User: The target is a DUF721 domain-containing protein from a Verrucomicrobiota bacterium, possibly just one domain of it.

Target sequence: MAYENGVDWRPLAPEARGRFRTFPDAVRAAFKELYREQNPFFAQIVDRWGELFPQLRARPLRFEDGVLYLAVRNAPTAFGVRPKLAGVRRVLSALPGAPADIKVKLEICAC

My starting minibinder, 75 residues long: SEEELLWETYFVANAADAKQLKRLAKILKRAFERLAKRSGDGEQVREDRRTFIKVMAILKKAIEEKEERLRRAAQ

Co-folded model of the target and the binder:
């Protein structure tokens, strides 16, 4: 059972300090833990996204039934990202725990 | 940056169900309360409060929408 950070650090991250200097850091740590609970492969994708695709103007949104949905901010960005999706799929297929037949789709997600 | 954090908050709000988001909101509220108690009326605490308000608003709206969807599906 995960507890809020002030009570018990071990369920969130055994080696983590768990004390955050800013609220944004606490938010990011909580998001990473939530992703681990949902799907380990998706959690790996989220955790390594900046490493795997440092220049891609898209973010992992969710992973359902072999489909990774990527959020892009607007239509021009989607147009620029679409030609790169085959490469994204190939990289993801090589990751540990990758399911067969990964598909990648875009969703426009204005903030 | 705050923009990136809010973007990620929208991503999480889309990916998680209402129960998970409620738990997340509780965790974040407690985390902010701890940070606010660490004595500091400075610029960092004010920035954290503004971010907290925005993040919580996103989570609340998503929870309400997901619960409404469930109520309709139960008809």
């Amino acid at each position: 059972m995960a507890y809020e950070n002030g009570v018990d650090w071990r369920p969130l991250a055994p080696e983590a300090r768990g004390r955050f200097r800013t609220f944004p850091d606490a938010v990011r740590a909580a998001f990473k833990e939530l992703y681990r609970e949902q799907n380990p492969f998706f959690a790996q994708i989220v955790d390594r996204w900046g490493e795997l695709f440092p220049q891609l103007r898209a973010r992992p949104l969710r992973f359902e039934d072999g489909v990774l949905y990527l959020a892009v901010r607007n239509a021009p960005t989607a147009f620029g990202v679409r030609p790169k999706l085959a490469g994204v799929r190939r990289v993801l297929s090589a990751l540990p725990g990758a399911p067969a037949d990964i598909k990648v789709k875009l969703e426009i997600c204005a903030c | 940056s705050e923009e990136e954090l809010l973007w990620e908050t929208y991503f999480v709000a889309n990916a998680a169900d209402a129960k998970q988001l409620k738990r997340l909101a509780k965790i974040l509220k407690r985390a902010f309360e701890r940070l606010a108690k660490r004595s500091g009326d400075g610029e960092q605490v004010r920035e954290d409060r503004r971010t907290f308000i925005k993040v919580m608003a996103i989570l609340k709206k998503a929870i309400e929408e997901k619960e409404e969807r469930l109520r309709r599906a139960a008809q």

What is the site like?

Model: It spans a loop region including Trp9 and Leu12, a helical stretch bearing Phe23, Arg28 and Phe31, and strands carrying Arg59 and Leu61. The starting binder has no reliable placement on it. All structures and binding effects here come from computation, not measurement.

User: Is binding enhanced by mutating the binder's leucine 5 to tyrosine and arginine 34 to histidine?

Model: No, predicted binding is diminished, so the starting design remains the parent sequence. The mutations lie in helices 1 and 2, respectively, but neither design docks convincingly, so contacts cannot explain the loss.

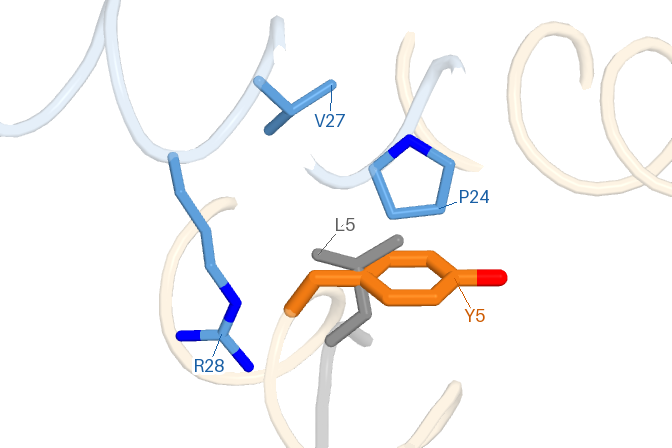
Leucine 5 to tyrosine near target Pro24, Val27 and Arg28, with the old side chain gray, the new one orange and target residues blue. These views use one predicted model apiece and draw its polar contacts as dashes; the discussion ignores those that don't recur across predictions.

User: Do leucine 35 to tyrosine and threonine 51 to glutamine strengthen or weaken the complex?

Model: They weaken it in the prediction and are dropped. Larger side chains enter helices 2 and 3, but the binder's placement stays too uncertain to interpret.

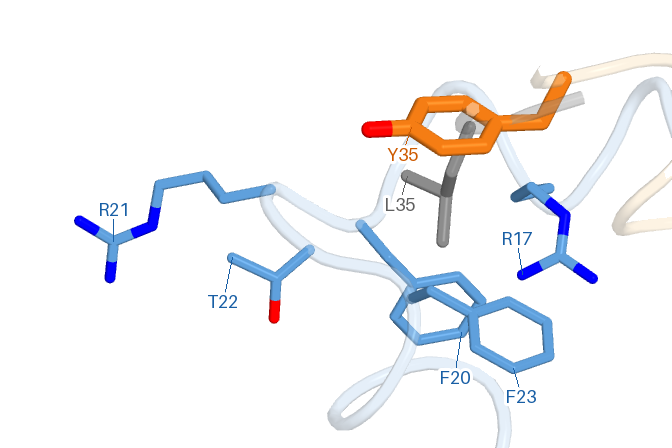
Leucine 35 to tyrosine near target Phe20, Arg21, Thr22 and Phe23.

User: Predict the consequence of phenylalanine 11 to leucine and serine 39 to glutamine.

Model: Probably far stronger engagement, and this mutant becomes the parent sequence. The binder now has a defined position. Leu11 in helix 1 nestles against target Arg59, Leu61, Ala71 and Cys109, while Gln39 in helix 2 hydrogen-bonds to the target's Arg21 backbone. Leucine may fit better than a rigid ring, and glutamine reaches farther than serine; either could contribute.

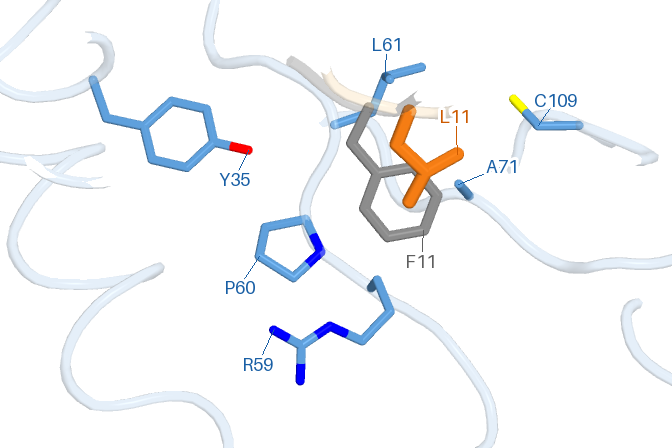
Phenylalanine 11 to leucine near target Arg59, Leu61, Ala71 and Cys109.

User: Which binds more tightly, the parent sequence or a mutant with glutamate 8 to arginine and arginine 38 to leucine?

Model: The parent sequence is predicted to, and it stays. In helix 1, Glu8 forms salt bridges with target Arg28 and Arg59. Arg8 instead pairs with target Asp47 and the binder shifts, plausibly through charge repulsion. Binder Trp7 leaves target Val72, Arg73 and Cys109 for Pro60 and Leu61. In helix 2, Leu38 loses arginine's hydrogen bond to the target's Phe20 backbone.

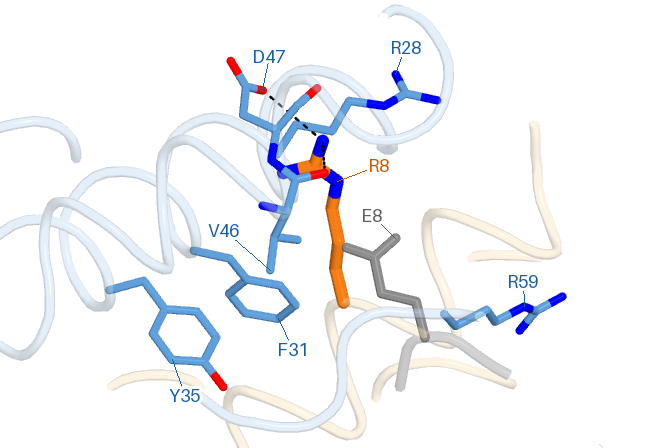
Glutamate 8 to arginine near target Arg28, Phe31, Asp47 and Arg59.

User: I only have budget for improvements. Does valine 12 to leucine with aspartate 48 to histidine qualify?

Model: It doesn't; computed binding goes down. Leu12 in helix 1 keeps target Phe31 and Tyr35 and adds Leu34, but His48 in helix 3 loses aspartate's hydrogen bond to the target's Phe23 backbone. Binder Glu8, Leu11 and Leu35 also lose some packing, and these losses may outweigh the gains.

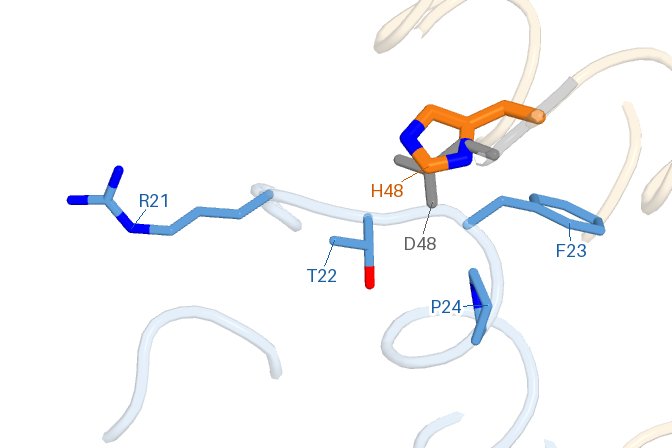
Aspartate 48 to histidine near target Thr22 and Phe23.

User: Is leucine 35 to serine with valine 55 to isoleucine harmful or helpful?

Model: Neither; it is modelled as roughly neutral and is not kept. Binder Leu35 rests on target Arg21, Thr22 and Phe23, whereas serine only grazes Phe23. In helix 3, position 55 trades target Phe23 for Val27. New packing elsewhere, including binder Leu24 on target Leu34, may compensate.

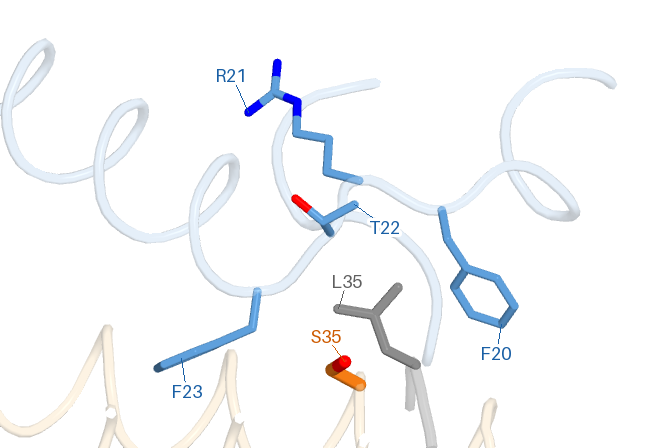
Leucine 35 to serine near target Arg21, Thr22 and Phe23.

User: Is binding enhanced by alanine 31 to tryptophan and arginine 38 to methionine?

Model: No, predicted binding is essentially unaltered, so the parent sequence stands. In helix 2, Ala31 hardly reaches target Ala26, while tryptophan spreads over a patch including Trp9, Leu12, Pro14 and Ala26. Binder Met38 meets target Glu15 but gives up the hydrogen bond to Phe20. The effects may cancel.

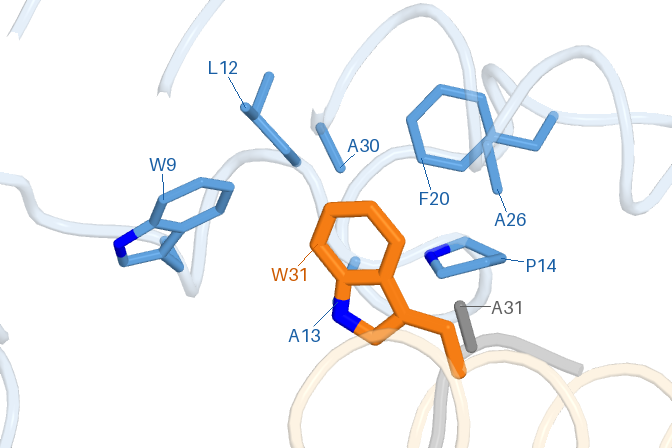
Alanine 31 to tryptophan near target Trp9, Leu12, Pro14 and Ala26.

User: Do glutamate 8 to proline and phenylalanine 32 to tryptophan strengthen or weaken the complex?

Model: They weaken the modelled complex greatly and are discarded. The binder no longer docks reliably. Proline removes the charge that pairs with target Arg28 and Arg59 and may distort helix 1. Tryptophan may be too bulky where Phe32, in helix 2, meets target Phe23.

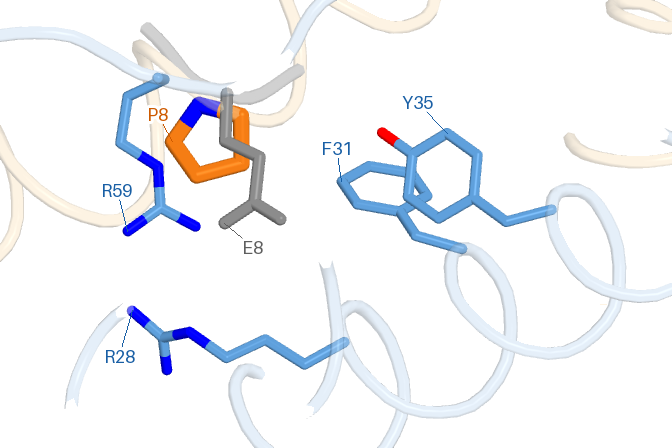
Glutamate 8 to proline, overlaid on the parent sequence's pose, near target Arg28, Phe31 and Arg59.

User: Predict the consequence of leucine 11 to phenylalanine and isoleucine 27 to threonine.

Model: Probably much weaker engagement, so the parent sequence stays. Binder Phe11 retains target Leu61, Ala71 and Cys109 but loses Arg59. In helix 2, Ile27 leans on target Trp9, whereas threonine only skims Pro11, Leu12 and Ala16. These changes hardly explain so large a drop. Phe11 also occurs in the poorly placed starting binder, which makes it a suspect.

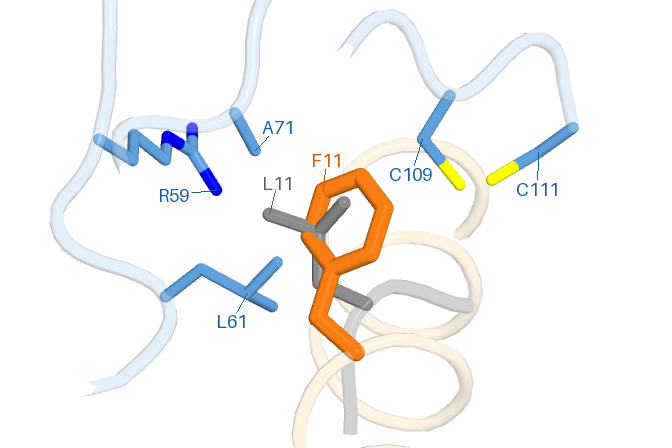
Leucine 11 to phenylalanine near target Arg59, Leu61, Ala71 and Cys109.

User: Compare glutamine 39 to glutamate plus phenylalanine 52 to lysine with the parent sequence. Which binds more tightly?

Model: Neither; they look equivalent in the prediction, and nothing is carried forward. Binder Glu39 loses the hydrogen bond to target Arg21, suggesting that bond is dispensable. Lys52 in helix 3 still lies against target Phe23, perhaps using its hydrocarbon stem in place of the ring.

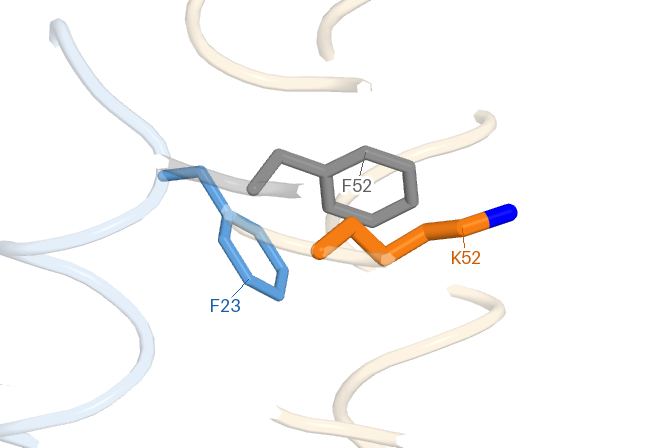
Phenylalanine 52 to lysine near target Phe23.

User: Does arginine 34 to lysine with leucine 35 to phenylalanine earn a place in my budget?

Model: It doesn't; expected binding is flat. Binder Arg34 only brushes target Gly18, so lysine has little to lose. Binder Phe35 keeps target Thr22 and Phe23 and exchanges Arg21 for Phe20 and Ala26. As with serine there, contacts elsewhere rearrange without net benefit.

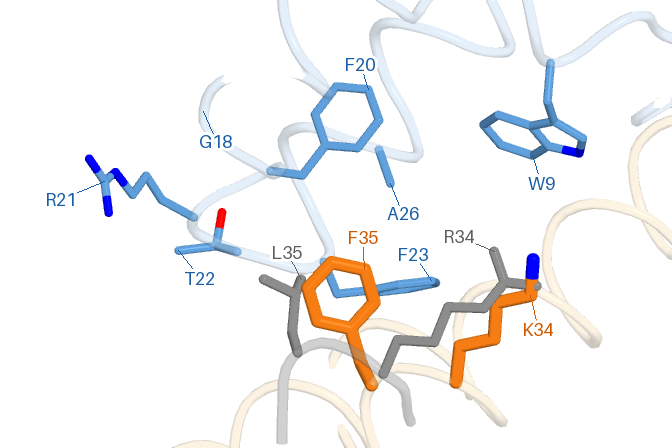
Leucine 35 to phenylalanine and arginine 34 to lysine near target Gly18, Phe20, Phe23 and Ala26.

User: Is leucine 5 to valine with arginine 23 to glutamate harmful or helpful?

Model: It is predicted to be harmful and is set aside. The shorter binder Val5 keeps target Pro24 and Val27 but no longer reaches Arg28. In helix 2, Arg23 forms a salt bridge with target Glu4, while glutamate finds no lasting partner. Both lost reach and reversed charge could matter.

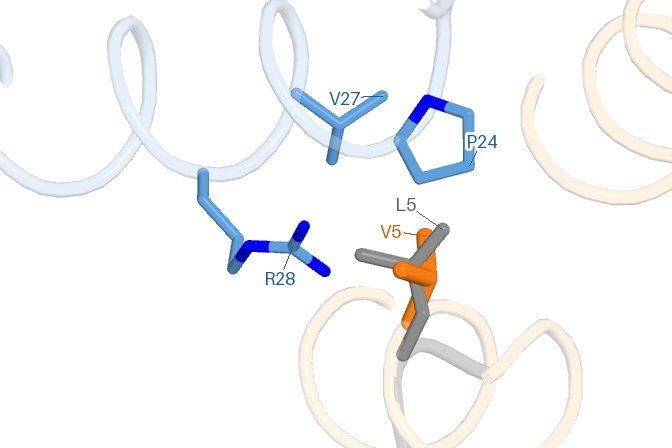
Leucine 5 to valine near target Pro24, Val27 and Arg28.

User: Is binding enhanced by glutamine 39 to methionine and aspartate 48 to asparagine?

Model: No, computed binding is about the same, and the parent sequence remains. Binder Met39 loses the hydrogen bond to target Arg21. Binder Asn48, unlike histidine, preserves the one to the target's Phe23 backbone, suggesting that this bond matters more than the charge.

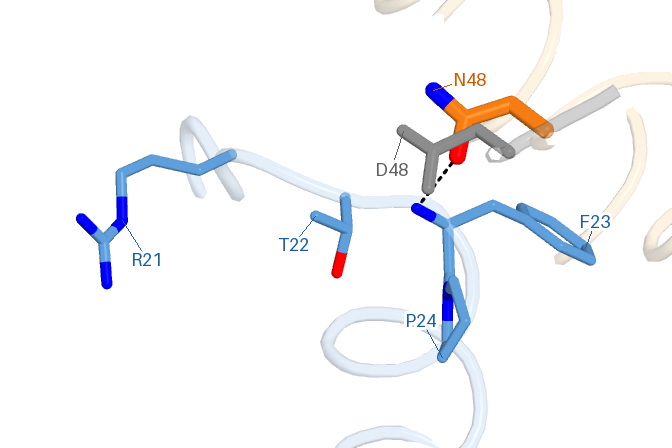
Aspartate 48 to asparagine near target Thr22 and Phe23.

User: Do isoleucine 27 to threonine and arginine 30 to leucine strengthen or weaken the complex?

Model: They strengthen it in the prediction, giving a new parent sequence. Binder Thr27 leaves target Trp9 to sit against Leu12 and Pro14, and hydrogen-bonds to the Leu12 backbone. Position 30, also in helix 2, has no persistent contact before or after. Binder Arg23 gains a hydrogen bond to the target's Arg10 backbone. A small polar group may suit this loop, although Thr27 lacks its bond alongside Phe11, so context seems important.

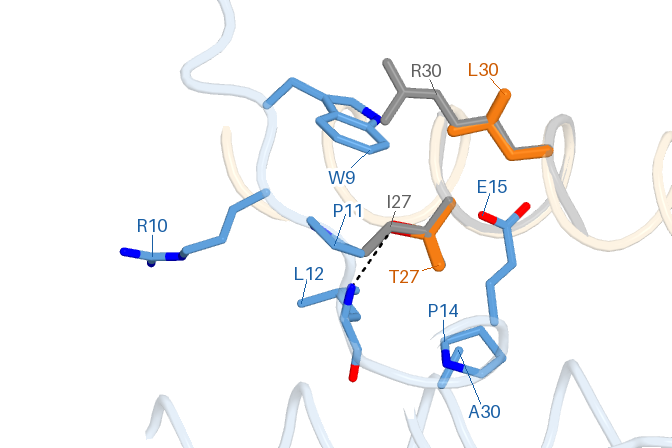
Isoleucine 27 to threonine and arginine 30 to leucine, with the old binder overlaid on the new pose, near target Trp9, Pro11, Leu12 and Pro14.

User: Predict the consequence of asparagine 14 to lysine and alanine 15 to serine.

Model: Probably stronger engagement, and both join the parent sequence. In helix 1, Asn14 scarcely meets target Leu61 and Arg62, while the longer lysine lies along Leu61 and Cys109. Binder Ser15 keeps alanine's contact with target Leu61. Binder Glu8 adds packing against target Arg59, though binder Glu3 loses its salt bridge to target Arg73. Lysine's reach may help, but neither mutation appears alone.

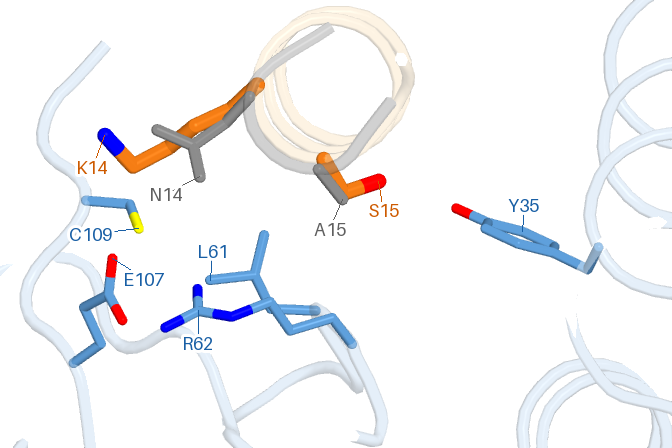
Asparagine 14 to lysine and alanine 15 to serine near target Leu61, Arg62 and Cys109.

User: Which binds more tightly, the parent sequence or a mutant with alanine 16 to leucine and alanine 31 to glycine?

Model: The parent sequence, according to the prediction. In a binder loop, Leu16 grazes target Leu34 and Gln38 just as alanine does. Binder Gly31 loses a faint contact with target Ala26, and binder Leu24 leaves target Ala30. Glycine may loosen helix 2, but the contacts do not settle the cause.

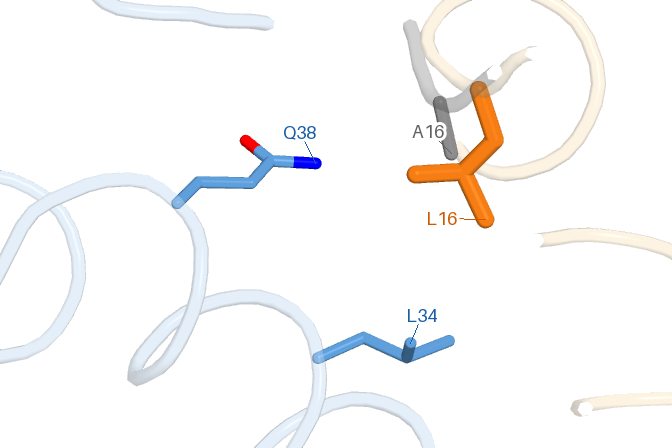
Alanine 16 to leucine near target Leu34 and Gln38.

User: Which design is best overall, and what does this target want?

Model: The best carries Leu11, Lys14, Ser15, Thr27, Leu30 and Gln39. It is predicted to bind far better than the start, with a confidently modelled interface.

Its sequence: SEEELLWETYLVAKSADAKQLKRLAKTLKLAFERLAKRQGDGEQVREDRRTFIKVMAILKKAIEEKEERLRRAAQ

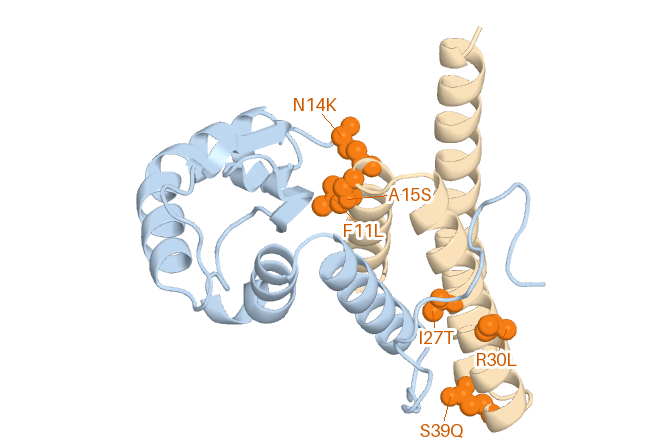
The whole final complex, with the target pale blue, the binder pale orange and side chains that differ from the start as orange spheres.

On binder helix 1, the predictions favor an acidic Glu8 between target Arg28 and Arg59, and leucine at position 11 against target Leu61 and Ala71. Binder Leu5, Trp7 and Val12 supply hydrophobic packing, extended by the long Lys14 beside a small Ser15.

On helix 2, they favor a basic Arg23 and a polar Thr27, accompanied by Leu30, with hydrogen bonds to the target's loop backbone. Binder Leu24 covers the target's helical face, and binder Leu28, Phe32 and Leu35 gather around target Phe23, whose backbone pairs with aspartate or asparagine at binder position 48.

Binder positions 35, 39 and 52 appear fairly tolerant, and extra bulk alone is no guarantee of improvement. Since mutations come in pairs, blame is tentative, but the predictions favor avoiding charge reversal at binder positions 8 and 23, phenylalanine at 11, histidine at 48, and proline or glycine within the contacting helices.